# Side-chain replacements in a minibinder against GroES

The starting design is a 65-residue minibinder that lays two helices against its target, the co-chaperone GroES from Oceanospirillales.

Target sequence: MTQPKPLNNLVLVDRASNPNTSEGGIVLPSTDEPQQSYGTVLDVGDKVTAPVKTGDTVLFSRYSGTEVSFQGKLFVLMREEELLATV

Starting binder sequence: SLAEIAEKRRRYSALQEVYAMMERDARQFERIGSPEARKEARKIRQIMRNARMLMRQLERELANQ

In silico complex, binder last:
């Protein structure tokens, strides 16, 4: 198993990477708020009623959800009502 | 209902904030200009177009309330 399983009305999200990492060794300026406000849905809890599915790109406020570390990778668990849109 | 209108207004305001942040990030990637940065900026700009369409729909729904 390579990712946590969301329960109930939770949605598992792979948040987009922070763009502050340099390509080729150049260090980019970071913001005070480095986390992106979009990500890809990895899995959907069995009680979710919102029209969201695996593979969707979703928008949310950067402070939404709970970060979870699983086998050395970071994920975000969100309640379905914290999602603003699928795009 | 008043509750449904309030939720639409909340969602619209949150989308405006997210949209502004994404535009800032896209501009930053465009200034860097490397192949990886340009690819990320194009992805962000596509997401922004889709978000604007949804924001326009919310504006229409709020105007009809």
């Amino acid at each position: 198993m390579t990712q946590p399983k969301p329960l109930n009305n939770l949605v598992l999200v792979d948040r987009a990477s922070n763009p502050n990492t340099s390509e080729g060794g150049i260090v980019l300026p970071s913001t005070d708020e480095p986390q992106q406000s979009y990500g890809t849905v990895l899995d959907v809890g069995d009680k979710v009623t919102a029209p969201v599915k695996t593979g969707d790109t979703v928008l949310f406020s950067r402070y939404s959800g709970t970060e979870v570390s699983f086998q050395g990778k970071l994920f975000v668990l969100m309640r379905e009502e914290e999602l603003l849109a699928t795009v | 209902s008043l509750a449904e209108i309030a939720e639409k207004r909340r969602r619209y305001s949150a989308l405006q904030e997210v949209y502004a942040m994404m535009e800032r990030d896209a501009r930053q990637f465009e200034r860097i200009g490397s192949p990886e940065a340009r690819k990320e900026a194009r992805k962000i700009r596509q997401i922004m177009r889709n978000a604007r369409m949804l924001m326009r729909q919310l504006e229409r729904e709020l105007a009809n309330q």

On the binder's first helix, R11, A14 and L15 gather around target L84. Further along, V18 meets target S37, M21 and R24 lie by target R62, and M22 touches target L59. Binder D25 hydrogen-bonds to target Q36, and binder F29 rests on target P19. From the second helix, E40, I44 and I47 contact target Y38, while N50 reaches target V87.

No binder here has been made or tested, so all structures and outcomes are computed. Each variant is compared with the baseline, the best design up to that point.

## A to R at position 14

Binder A14, in the first helix, sits against target L84. What does a long, charged side chain do here?

Prediction: Computed binding goes down. Arginine still touches L84, but its bulk and charge may be awkward beside a leucine.

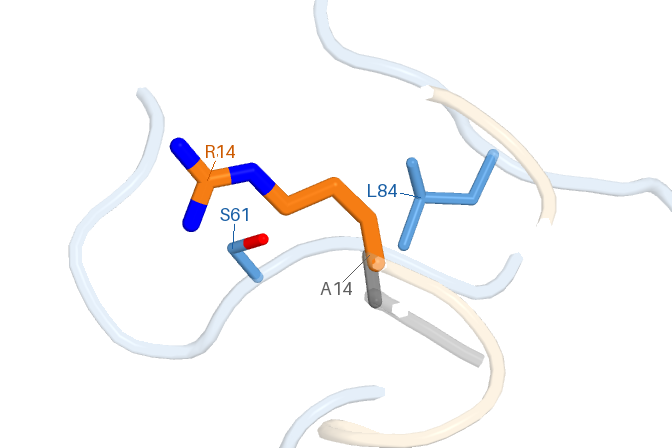
A to R at position 14 near target S61 and L84, with the old side chain gray, the new one orange and target residues blue. Each close-up shows one of several predicted models, with close polar atoms joined by dashes; the text follows the consensus of the predictions, so the two can differ.

## L to V at position 54

In the binder's second helix, L54 only grazes target A85, T86 and V87. How does a shorter hydrophobic residue fare?

Prediction: Predicted binding is stronger, and this variant becomes the baseline. Valine settles against A85, perhaps fitting the end of that strand more neatly. Elsewhere, binder I32 reaches target I26 and binder E40 hydrogen-bonds to target Q36, while binder R24 no longer lies close to the like charge of target R62.

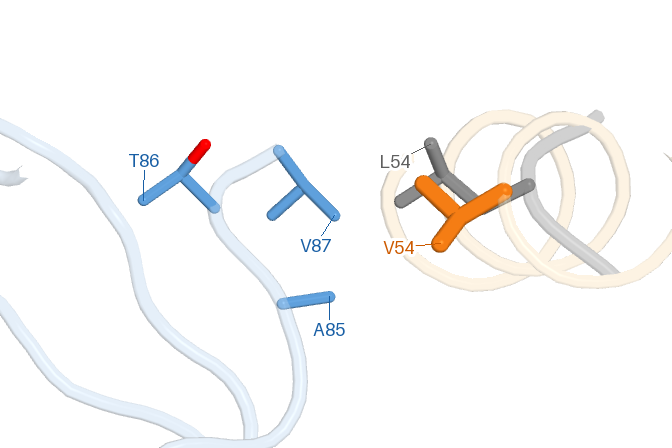
L to V at position 54, with target A85, T86 and V87.

## N to E at position 50

Binder N50 leans on V87, the target's final residue. What follows from adding a negative charge?

Prediction: Predicted affinity is lower. Glutamate keeps the V87 contact, but a charge may be unwelcome by this hydrophobic residue and the chain's acidic end. Binder E40 also loses its hold on target P19 and Q36.

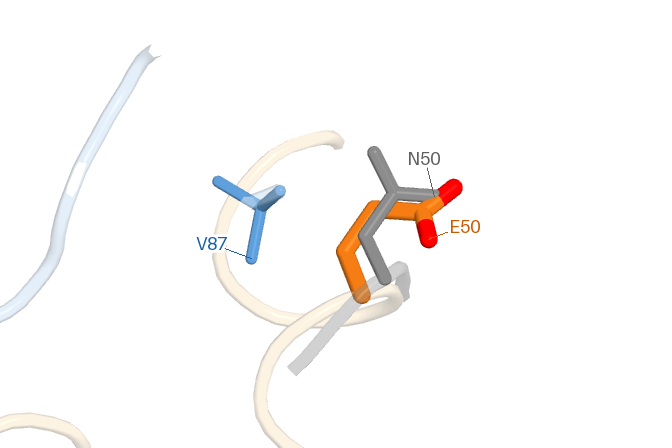
N to E at position 50, with target V87.

## R to Y at position 10

Binder R10 brushes target E81. Can an aromatic ring take its place?

Prediction: The variant is less likely to bind, by the model. Tyrosine finds no lasting partner on the target. Even lightly engaged, arginine may offer a useful positive charge near E81.

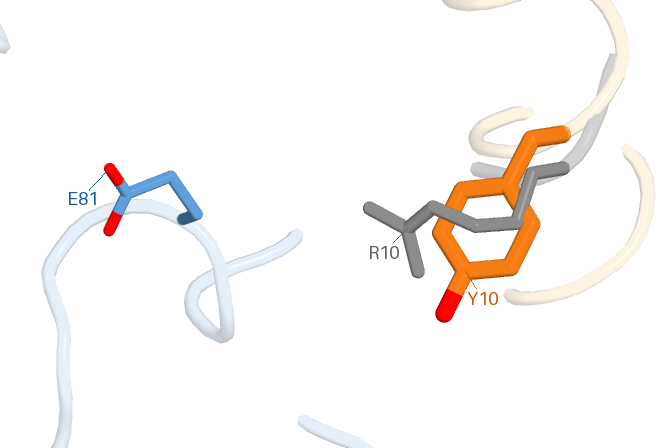
R to Y at position 10, with target E81.

## F to Y at position 29

The ring of binder F29 lies on P19 in a target loop. What does an added hydroxyl change?

Prediction: The predicted effect is negative. Tyrosine stays on P19, but the binder loses contacts from I32 to target I26, E40 to target Q36 and K43 to target Y38. Accommodating the hydroxyl may shift the surrounding interface.

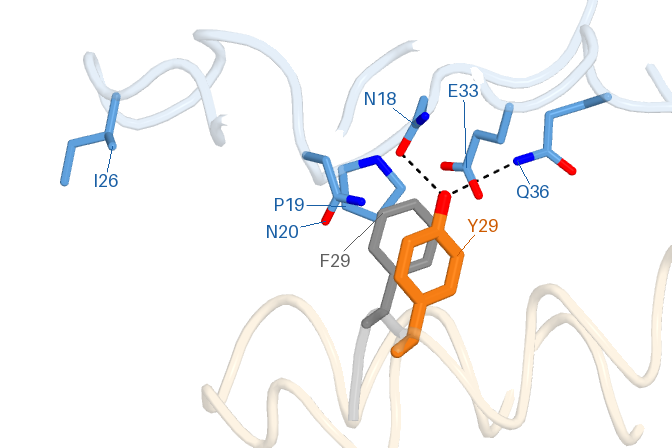
F to Y at position 29, with target N18, P19, I26 and Q36 among the residues drawn.

## L to I at position 15

In the baseline, binder L15 spans target L59 and L84. Does its isomer behave the same way?

Prediction: Binding is predicted to be weaker. Isoleucine keeps L84 but loses L59, probably because branching nearer the backbone changes its reach.

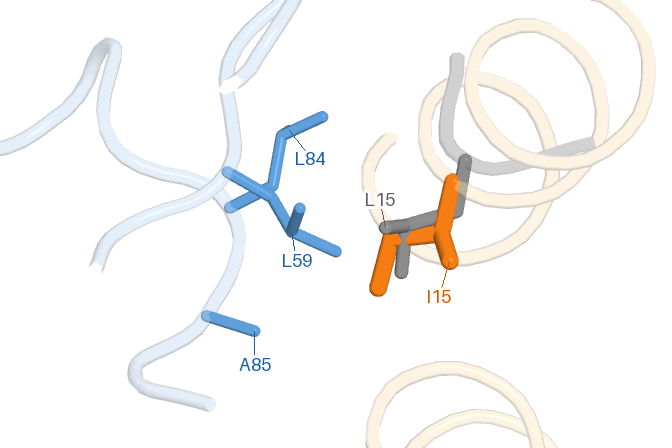
L to I at position 15, with target L59, L84 and A85.

## K to E at position 43

Binder K43 lies along target Y38. What happens when its charge is reversed?

Prediction: Computed binding drops. Glutamate makes no persistent target contact, and binder M22 loses target L59. Lysine's longer hydrocarbon stem and positive tip probably suit the aromatic ring better.

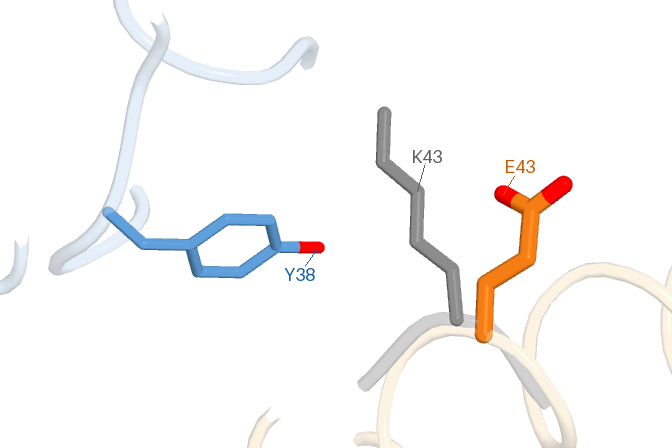
K to E at position 43, with target Y38.

## R to V at position 11

Binder R11 both rests against target L84 and hydrogen-bonds to its backbone. How does a compact hydrophobic residue compare?

Prediction: The model makes this variant less likely to bind. Valine hardly reaches L84 and has no side-chain hydrogen-bond donor, so it seems to give up both of arginine's roles.

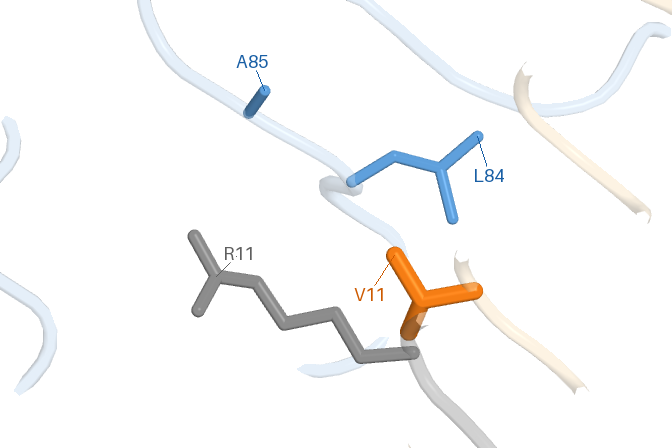
R to V at position 11, with target L84 and A85.

## V to Y at position 18

Binder V18 sits against target S37, in the middle of the first helix's contact face. What does a large ring do there?

Prediction: Predicted binding is far weaker. The model cannot place the binder with confidence, so there are no reliable new contacts to read. Tyrosine may simply be too large for this spot.

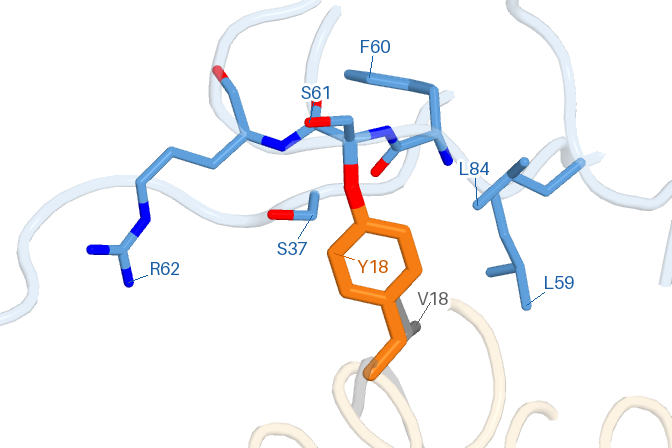
V to Y at position 18, with target S37, L59, F60, S61, R62 and L84.

## M to Q at position 21

Binder M21 lies against target R62. What comes of a polar side chain of similar length?

Prediction: Predicted affinity is higher, and the replacement joins V54 in the baseline. Glutamine preserves the packing and adds a hydrogen bond to R62. Its amide oxygen is probably a better partner for arginine than methionine's sulfur.

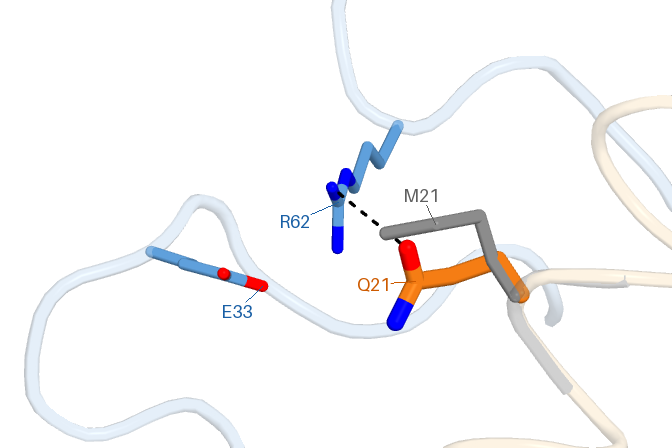
M to Q at position 21, with target E33 and R62.

## A to G at position 14

Binder A14 still presents its methyl group to target L84. What if that group is removed?

Prediction: Computed binding is about the same, and the baseline keeps alanine. Glycine only skims L84, and binder R11 stops packing against that residue. Together with the arginine result, this suggests that staying small matters more here than the contact itself.

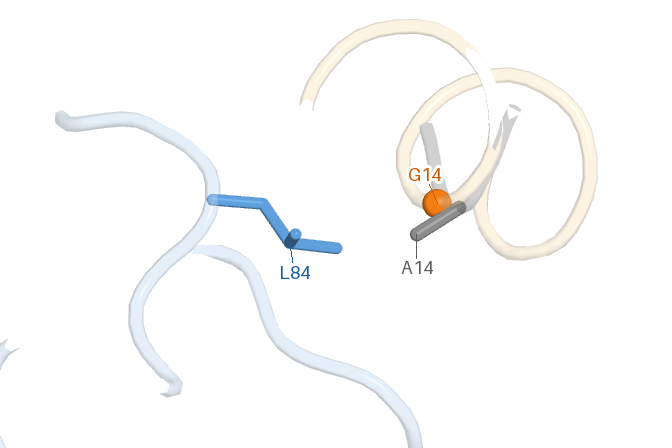
A to G at position 14, with target L84.

## E to Y at position 36

Binder E36, near the start of the second helix, touches target P19. How does tyrosine fare in its place?

Prediction: The predicted effect is negative. Tyrosine leaves P19 and merely brushes target E23. Binder E40 loses target P19, Q36 and Y38, suggesting that the ring unsettles this end of the helix.

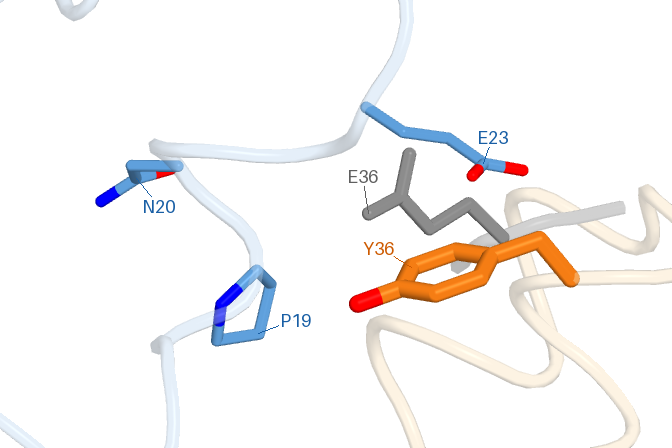
E to Y at position 36, with target P19, N20 and E23.

## E to L at position 36

The baseline retains binder E36 against target P19. What about a nonpolar side chain without a ring?

Prediction: Computed binding goes down sharply. Leucine also leaves P19, grazing target G24 and G25, and binder I47 loses target L59. Glutamate may suit this largely polar loop better, though the contacts do not explain the size of the drop.

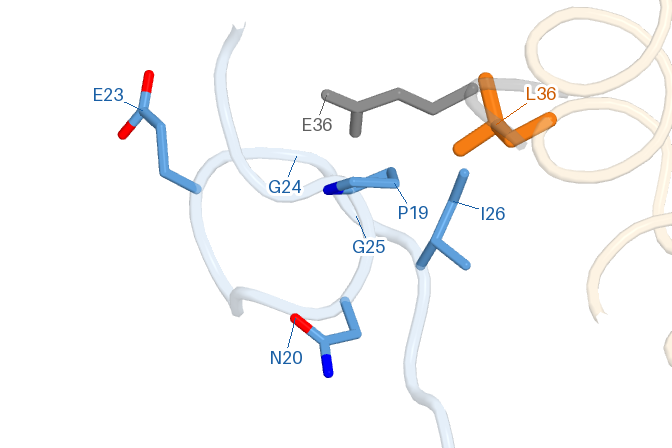
E to L at position 36, with target P19, E23, G24 and G25 among the residues drawn.

## F to M at position 29

Binder F29 now contacts both P19 and P29 of the target. Can a flexible hydrophobic chain do the same job?

Prediction: Predicted affinity is lower. Methionine holds P19 but not P29, and binder E40 loses its hydrogen bond to target Q36. Given the tyrosine result too, the loop appears to prefer a flat, wholly nonpolar ring.

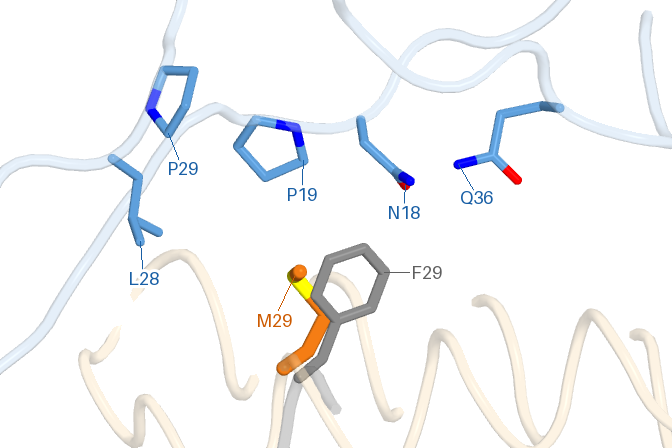
F to M at position 29, with target N18, P19, L28, P29 and Q36.

## E to F at position 36

Binder E36 remains beside target P19. What does a ring without a hydroxyl do here?

Prediction: This variant is less likely to bind, by the model. Phenylalanine finds no stable contact, binder E40 loses target P19 and Q36, and binder R10 loses a hydrogen bond to the backbone of target E81. Every replacement tried at position 36 gives up P19, which may be their shared weakness.

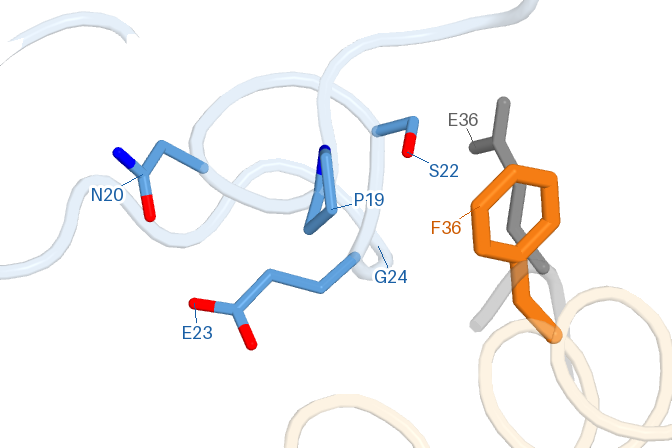
E to F at position 36, with target P19, N20, S22, E23 and G24.

## D to N at position 25

In the baseline, binder D25 makes only glancing contact with target P29 and Q36. What does a neutral amide change?

Prediction: Computed binding goes up, and this variant becomes the baseline. Asparagine rests on target P34 and hydrogen-bonds to the backbone of target Q35. Unlike aspartate, its side chain can donate a hydrogen bond, and shedding the charge may help near target D32 and E33. The predicted gain comes despite binder R24 again approaching target R62.

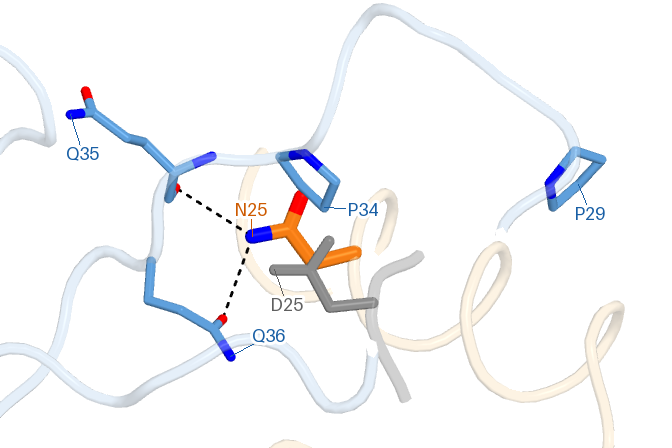
D to N at position 25, with target P29, P34, Q35 and Q36.

## The resulting design

The best design carries L to V at position 54, M to Q at position 21 and D to N at position 25. Its predicted binding is far stronger than the starting design's, and its interface is modelled with confidence.

Final binder sequence: SLAEIAEKRRRYSALQEVYAQMERNARQFERIGSPEARKEARKIRQIMRNARMVMRQLERELANQ

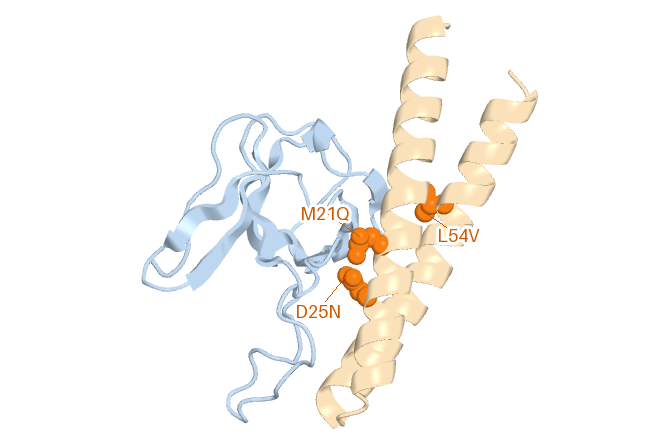
The final complex, with the target pale blue, the binder pale orange and the side chains that differ from the start as orange spheres.

## What this target wants from a binder

Around target L84, the predictions favor arginine at binder position 11 for packing and a backbone hydrogen bond, a small residue at 14 and leucine at 15. They also favor keeping arginine at 10, near target E81, and compact valine at 18, against target S37.

Neutral amides do well at binder positions 21 and 25, hydrogen-bonding to target R62 and the Q35 backbone. By target P19, the preferred binder residues are phenylalanine at 29 and glutamate at 36. Target Y38 meets binder E40, K43 and I47, of which only K43 is varied here. At the target's end, binder N50 and V54 suit V87 and A85.

The predictions argue most strongly against tyrosine at binder position 18 and leucine at 36. They also disfavor aromatic rings at 10 and 36, arginine at 14, glutamate at 43 or 50, and even close substitutes for L15 and F29.